Designing a nanobody against a Psychroflexus lipoprotein-sorting protein

The surface our binder covers is a stretch of beta strands and neighbouring loops, where aliphatic and aromatic side chains lie among charged and polar ones. It belongs to an outer membrane lipoprotein-sorting protein from Psychroflexus.

Here is the target: MLKTFVFILSIIISHVTYCQDMLIEQIADKKIVRKVFDEEKELKSKQFFDVGELKSSGDKLSVNLQVKIFDEDGKLEEKYFTHYTCKPEKSDVLLNVFPFAQRGDAKYVIEASSYGFKNLYQFKAEEKKLKDLSLKMSVESGMLGFFGSKNKIKLSHRRVNKTASGFDLQSHLTIKVYMMGLNIKTESYQVTEKLNDNKILLSQEFMSEDGSYFLMNY

And here is the starting nanobody: QVQLQESGGGLVQAGGSLRLSCAASGRVSSIDLMAWFRQTPGKEREFVAAILLGDSSQLYADSVKGRLTISRGNAKNTVSLQMNVLKPDDTAVYYCAAIPLIIPLFRFYWGQGTQVTVSS

In silico complex, binder last:
Amino acid sequence: MLKTFVFILSIIISHVTYCQDMLIEQIADKKIVRKVFDEEKELKSKQFFDVGELKSSGDKLSVNLQVKIFDEDGKLEEKYFTHYTCKPEKSDVLLNVFPFAQRGDAKYVIEASSYGFKNLYQFKAEEKKLKDLSLKMSVESGMLGFFGSKNKIKLSHRRVNKTASGFDLQSHLTIKVYMMGLNIKTESYQVTEKLNDNKILLSQEFMSEDGSYFLMNY
Amino acid sequence: QVQLQESGGGLVQAGGSLRLSCAASGRVSSIDLMAWFRQTPGKEREFVAAILLGDSSQLYADSVKGRLTISRGNAKNTVSLQMNVLKPDDTAVYYCAAIPLIIPLFRFYWGQGTQVTVSS
């Protein structure tokens, strides 16, 4: 009786230990910093994301955000409040595609539809190469909703290396933006990510083809 | 910052024409798209037309296709909206927008709006 109970408890604890948080869960209650640099490594913008508590409603998770955007001279350029919603059974997205809705009456709803992209950092410690990921991200309302905006996102050439303090990931990211069927912008990045031993995201670097880049600190 | 100045609104009879203009100033080098929206009281802003500044590709709402034409002005970062065969339903405040396409966040800079009133 007692040995059977201890065995069952060990199985339950092992399941919880192997589950990792989704990205939206990891960023809840955090202050995130984005720094944008030009190709000459000059700071062009510093942005602060104060993420509120995680909320659950039906099949959705959400957080509220306060966003402050500073220019290269350290002058406050914009401050607004918005929210981010995702469905945990669908997928999580990289923070560089993390939606930042405009202030006002508009509401941005992002519904990631990529199959199998549920936990972005779900991999075994010995894995070196990860599968490509593809996402479609639609805006249901707000100003971009009037355009019918769509984003096609591909993360490819994914590699992971175990380090002394966690994991280093490298990948190639392509984002294609469509409005009314027209490809209006394409961005490509070389992406470097650092995770701790518990696969908690610590930092990211996004390098554009022209040498400009931005950094995220969690 | 980007500042937008609209002009050309007013009162016109049904079937008439108006030409709206919008000039962008300030940090304009990052603007990818300029657009017109309109708003009637109690409703959300409605997309009318947009133009990509890079190649002058044009986008139109179905409700205005064939009657309204967006174009580049002669001055840099200036756009116009030619409005023909105007209907009372075209009565609204028309807003110019400038949009740098900063993926994943698109920022909108708005003008103060110009009233268009179409009488029957």

Every structure and every verdict on binding here is computed, not measured. Numbering runs sequentially along each chain rather than following an antibody scheme. All mutations are in the binder, and each variant is compared with the best so far, which we call the working design.

We begin in CDR3 with Leu101Ile + Ile103Met + Arg107Tyr. Leu101 lies against the target's Ile184 and Lys185, Ile103 against its Ile175, Val177 and Glu187, and Arg107 pairs with its Glu77 and Glu78. The predicted outcome for binding is essentially no change, so we keep the original. The pose shifts, Ile101 retains leucine's partners, Met103 adds contacts, and the arginine's salt bridges disappear. Gains and losses may cancel.

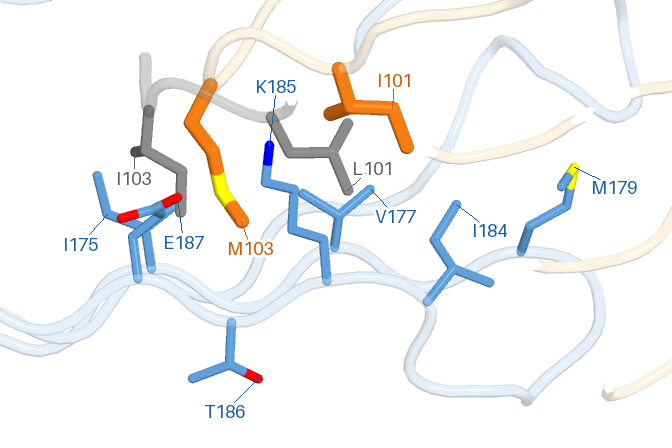
Ile103Met and Leu101Ile near target Ile175, Ile184 and Lys185, with old side chains gray, new ones orange and target residues blue. The close-ups each come from a single predicted structure, whose polar contacts are dashed; the text counts only contacts that most of the models share.

Next comes Leu33Phe + Ile99Arg. Leu33, in CDR1, grazes target Phe147 and Met179, while Ile99, in CDR3, has no consistent partner. Grafting these onto the working design greatly loosens its predicted grip. No reliable pose emerges; perhaps extra bulk and charge fit poorly beside this greasy patch.

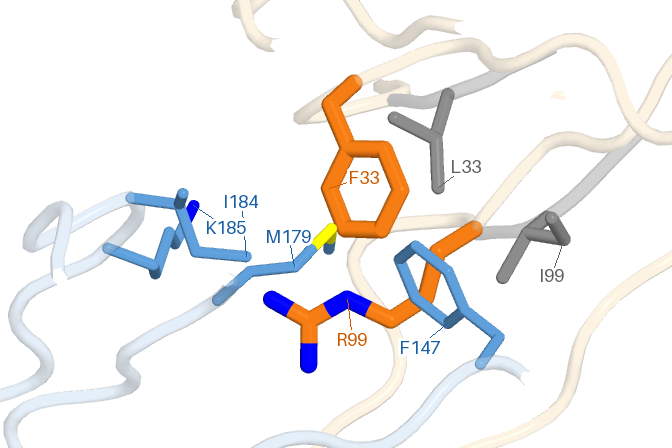
Leu33Phe and Ile99Arg with target Phe147 and Met179.

Now consider Ile102Phe + Phe106Leu, in CDR3. Ile102 makes no lasting contact, and Phe106 rests on target Leu144. With both in place, the binder is predicted to bind better, and this becomes the working design. Phe102 finds target Tyr189, while Leu106 still reaches Leu144. The new aromatic contact may help, though we cannot separate the two mutations.

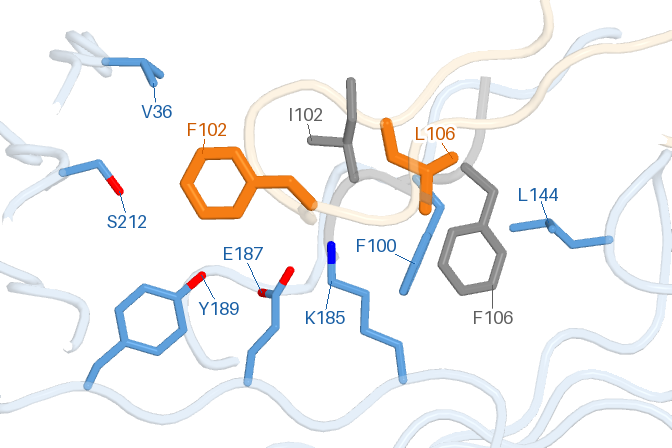
Ile102Phe and Phe106Leu with target Leu144 and Tyr189.

Arg27Phe + Leu59Met + Pro104Asn spans all three CDRs. Arg27 pairs with target Glu72, Leu59 touches target Met180 and Leu182, and Pro104 sits against target Arg34, Val36 and Phe214. These mutations make the modelled binding far worse. Without a dependable pose, lost charge pairing and lost proline packing are only candidate explanations.

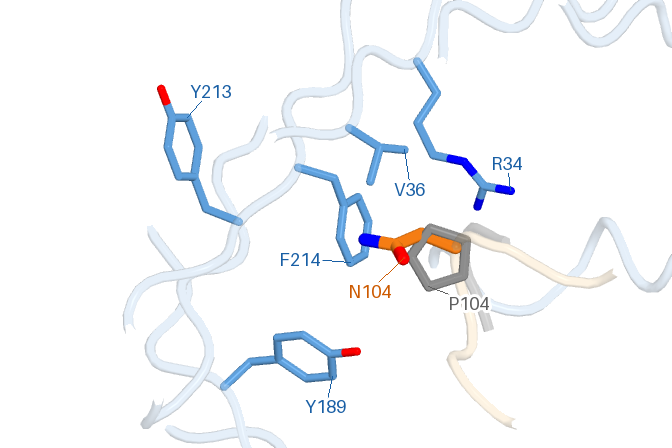
Pro104Asn, laid onto the earlier pose, with target Arg34, Val36 and Phe214.

Take Ile103Trp + Arg107Asn. Ile103 contacts target Val97 and Ile175, and Arg107 forms a salt bridge with target Glu77. Once these are made, the binder is expected to grip much more loosely. Trp103 reaches target Phe98, Met137 and Ile175, but Asn107 hardly engages, and binder Phe102 leaves target Tyr189. The bulky indole may displace its neighbours.

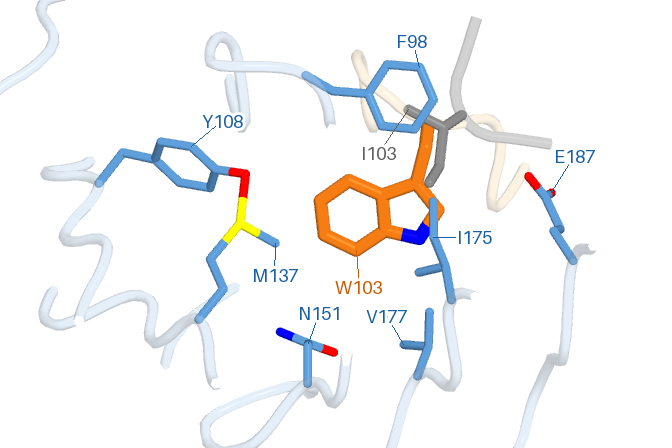
Ile103Trp among target Phe98, Met137 and Ile175.

We turn to Ser57Trp + Leu105Trp. Ser57, in CDR2, brushes target Leu182, and Leu105, in CDR3, touches target Val36. The predicted outcome is a steep decline. Trp57 meets target Met179 and Leu182, and Trp105 target Gln47 and Ile69, but the pose shifts and binder Phe47, Leu59 and Leu101 each lose a contact. Accommodating the large rings seems to cost existing packing.

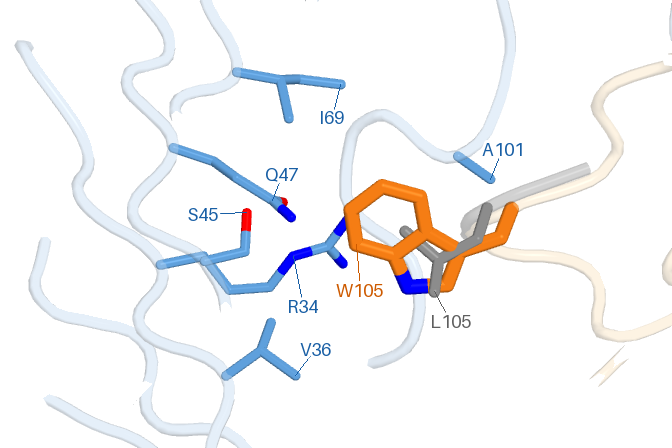
Leu105Trp near target Gln47 and Ile69, with the old binder laid onto the new pose.

In Arg27Leu + Leu52Phe + Leu101Val, we replace the partner of target Glu72, a CDR2 leucine on target Leu182 and Ile184, and the leucine on target Ile184 and Lys185. Adding these sharply weakens the computed grip, and the binder cannot be placed with confidence. Valine may be too short where isoleucine seems tolerated, but either companion could be responsible.

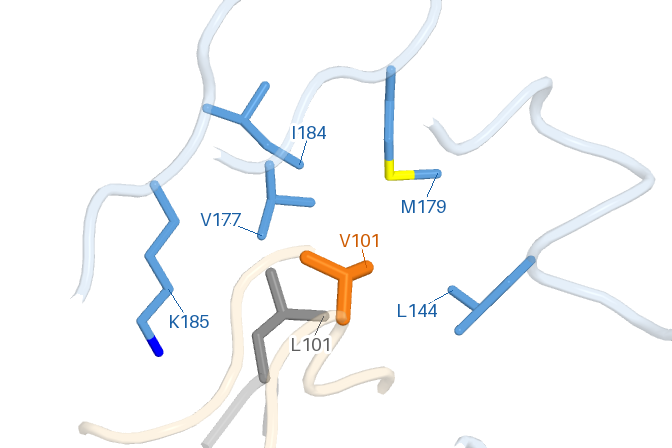
Leu101Val with target Val177, Ile184 and Lys185.

Consider Ile103Phe + Pro104Trp. The isoleucine touches target Val97 and Ile175, and the proline target Arg34, Val36 and Phe214. With these in place, the binder is predicted to bind worse. Both rings find hydrophobic partners, but Phe103 takes up target Tyr189 as Phe102 loses it. Adjacent aromatics may be competing for room.

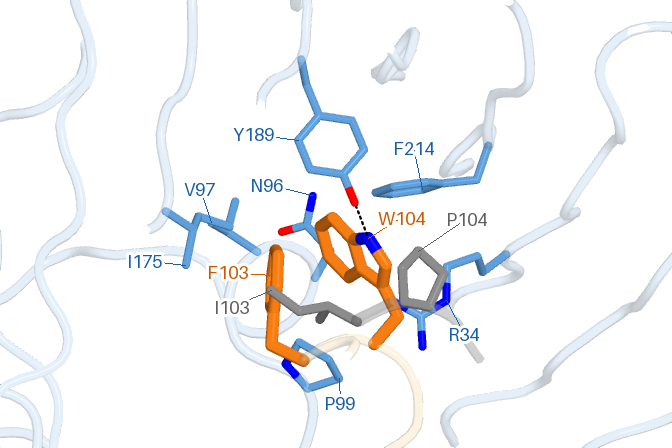
Ile103Phe and Pro104Trp with target Val97, Tyr189 and Phe214.

Ile103Met + Pro104Gly replaces the same two residues, starting from the same contacts. This pair makes the modelled binding better, and we carry it forward. In a shifted pose, Met103 nestles among target Ile175, Tyr189, Phe206 and Phe214. Both new residues make backbone hydrogen bonds to target Glu187, and Gly104 adds one to target Asn151. Methionine brings no net gain in our first variant, so glycine's flexibility may be what lets it settle here.

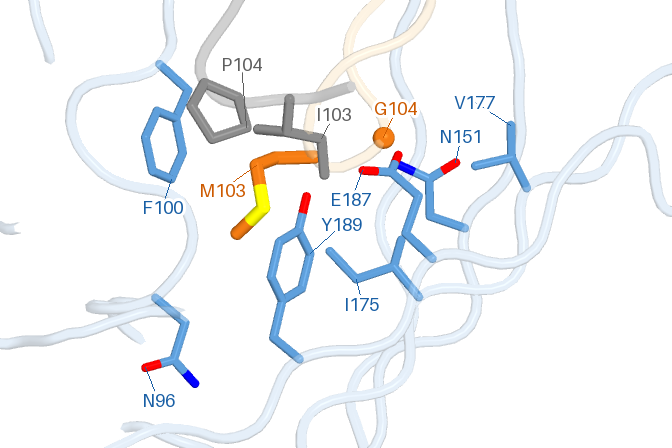
Ile103Met and Pro104Gly with target Asn151, Ile175, Glu187 and Tyr189.

Next is Leu105Phe + Leu106Lys. Leu105 now lies on target Tyr108 and Val139, and Leu106 on target Gly148 and Met179. Once mutated, the binder is expected to hold far less tightly. Phe105 touches target Ala101 instead, and Lys106 has no stable partner. A charge probably suits that nonpolar spot poorly.

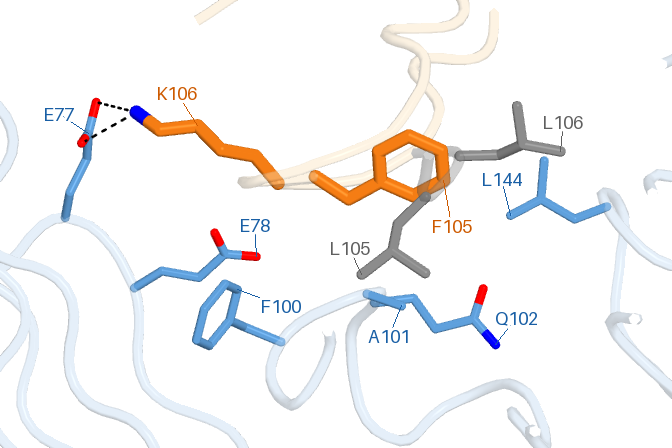
Leu105Phe and Leu106Lys near target Ala101 and Gln102, with the old binder laid onto the new pose.

Asp32Ser + Leu106Glu changes that same leucine, along with the CDR1 aspartate that pairs with target Lys185. The computed result is a large drop in binding, with no trustworthy pose. Removing a salt bridge and placing a charge beside target Met179 could both contribute.

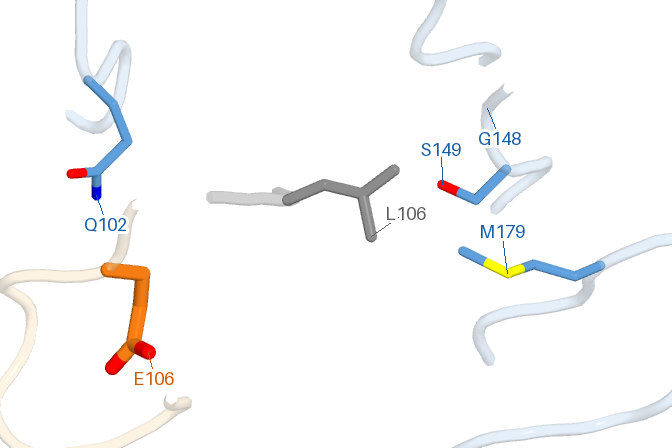
Leu106Glu, laid onto the earlier pose, with target Gly148 and Met179.

Now take Leu59Asn + Leu101Tyr. Leu59 covers target Met179, Met180 and Leu182, and Leu101 covers target Val177, Ile184 and Lys185. Grafting these in loosens the predicted grip considerably. Asn59 hydrogen-bonds to the backbone of target Met180 and Tyr101 reaches target Glu187, but the pose moves, and Met103 loses target Ile175 and its bond to Glu187. The larger tyrosine may lever CDR3 out of position.

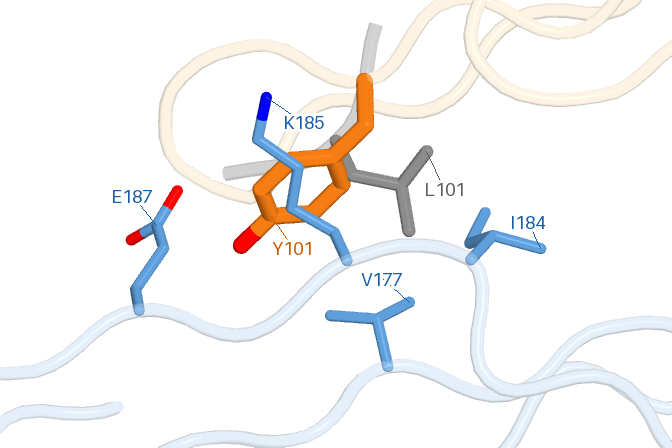
Leu101Tyr with target Val177, Lys185 and Glu187.

Leu101Gly + Leu106Ala trims two leucines, one on target Val177, Ile184 and Lys185, the other on target Gly148 and Met179. With both shortened, the binder is predicted to bind far worse. No convincing pose remains, plausibly because too much hydrophobic contact is gone.

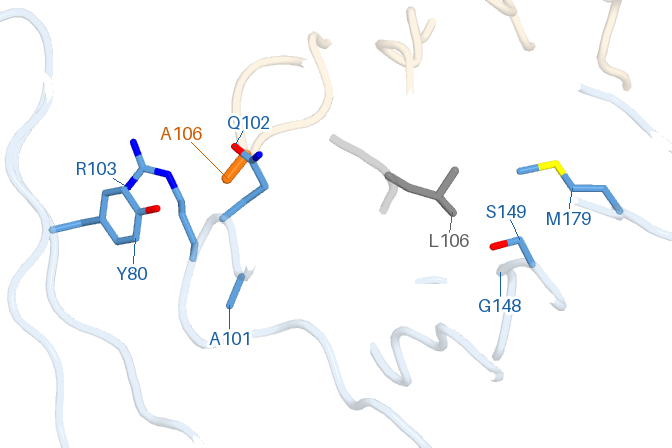
Leu106Ala, laid onto the earlier pose, with target Gln102, Gly148 and Met179.

With Leu52Phe + Leu105Ile, we alter the leucine on target Leu182 and Ile184 and the one on target Tyr108 and Val139. The pair makes computed binding worse. Phe52 keeps only Ile184, Ile105 meets target Gln102, Met137 and Val139, and binder Leu59 loses target Met179 and Leu182. Shape seems to matter even when hydrophobicity is preserved.

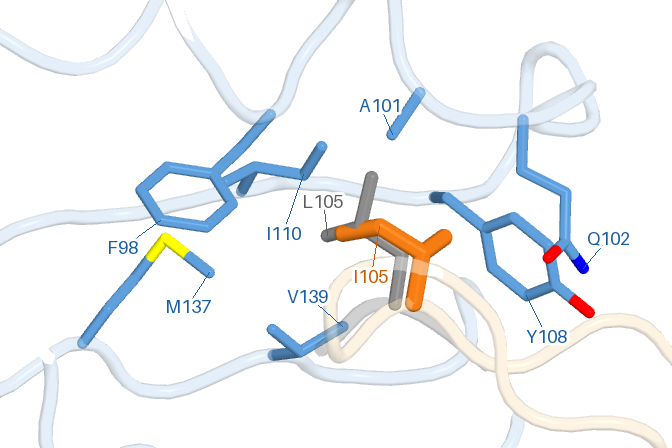
Leu105Ile with target Gln102, Tyr108, Met137 and Val139.

Asp32Asn + Leu52Phe + Leu59Glu alters the partner of target Lys185 and both CDR2 leucines, which cover target Met179, Met180, Leu182 and Ile184. Once these are made, the expected grip is much looser. There is no credible pose to inspect, but a lost salt bridge and a carboxylate facing hydrophobic residues are reasonable suspects.

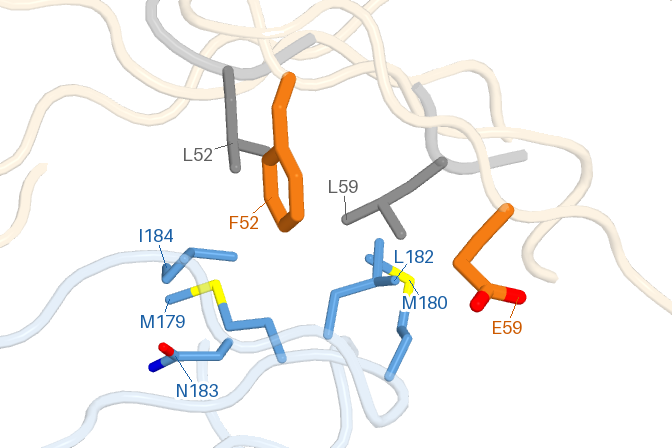
Leu59Glu and Leu52Phe with target Met180, Leu182 and Ile184.

Consider Ser57Arg + Pro100Gln + Arg107Tyr. Ser57 skims target Leu182, and Pro100, in CDR3, has no regular partner. Arg107 bonds with target Glu78 and Gln102 but sits near target Arg103. The predicted outcome is an improvement, and we keep all three. Arg57 hydrogen-bonds to the backbone of target Asn183, Tyr107 rests on target Ala101, and Gln100 stays unengaged. The new bond and relief of charge repulsion may both help.

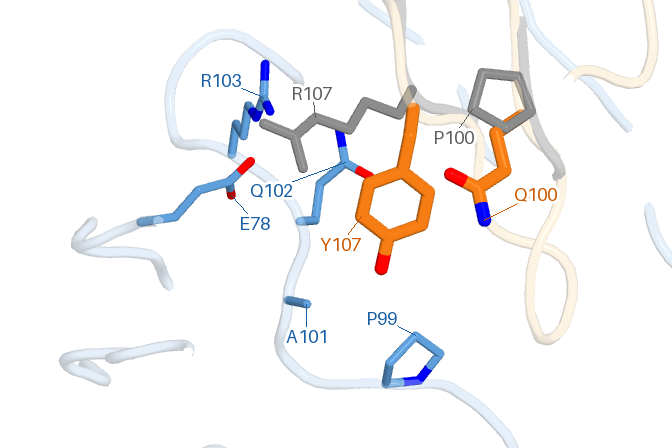
Arg107Tyr and Pro100Gln with target Glu78, Ala101 and Arg103.

Leu101Asp + Gly104Pro replaces the leucine on target Val177, Ile184 and Lys185 and the glycine bonded to target Asn151 and Glu187. Putting these into the working design greatly weakens its modelled grip. Asp101 gains a salt bridge to Lys185 but lies near the negative Glu187, while Pro104 sits against target Arg34, Val36 and Phe214 in a shifted pose. One charge pair probably cannot repay the lost leucine packing and backbone bonds.

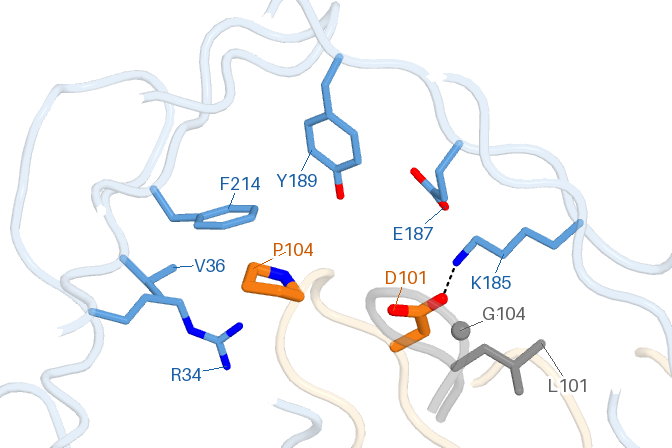
Gly104Pro and Leu101Asp near target Lys185, Glu187 and Phe214, with the old binder laid onto the new pose.

The best design overall carries Ser57Arg + Pro100Gln + Ile102Phe + Ile103Met + Pro104Gly + Phe106Leu + Arg107Tyr. It is predicted to bind far better than the starting nanobody, with a confidently modelled interface.

Its sequence is: QVQLQESGGGLVQAGGSLRLSCAASGRVSSIDLMAWFRQTPGKEREFVAAILLGDSRQLYADSVKGRLTISRGNAKNTVSLQMNVLKPDDTAVYYCAAIQLFMGLLYFYWGQGTQVTVSS

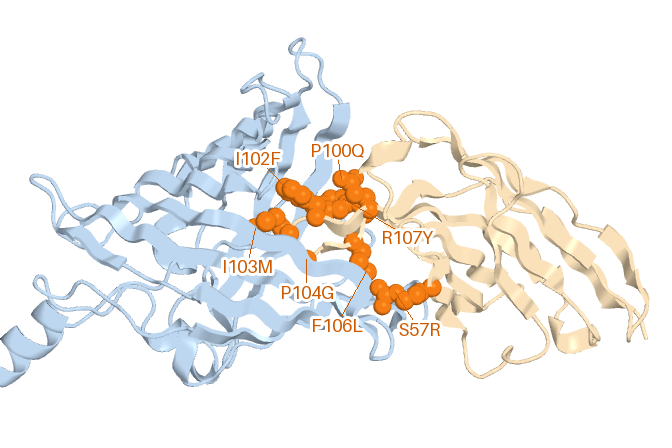
The final complex, with the target pale blue, the binder pale orange and side chains that differ from the start as orange spheres.

So what does this target want? Our mutations come in groups, so single-position lessons remain inferences. The predictions favor a hydrophobic CDR3 whose backbone can bond to the target's strands. That means Leu101 on target Val177, Ile184 and Lys185, aromatic Phe102 on target Phe214, flexible Met103 among target Ile175, Tyr189 and Phe206, and Gly104 beside target Asn151 and Glu187. Leucines suit binder positions 105 and 106, and tyrosine can replace the charge at 107.

Around that loop, they favor Asp32 paired with target Lys185, Arg57 reaching the target's backbone, and Leu52 and Leu59 on the target's hydrophobic stretch from Met179 to Ile184. The binder's Phe37, Phe47, Phe108 and Trp110, never varied here, together cover target Leu144 and Phe147. The predictions disfavor aromatic rings at binder positions 52, 101 and 103 through 105, charges at 59, 101 and 106, and shortening the leucines at 101 and 106.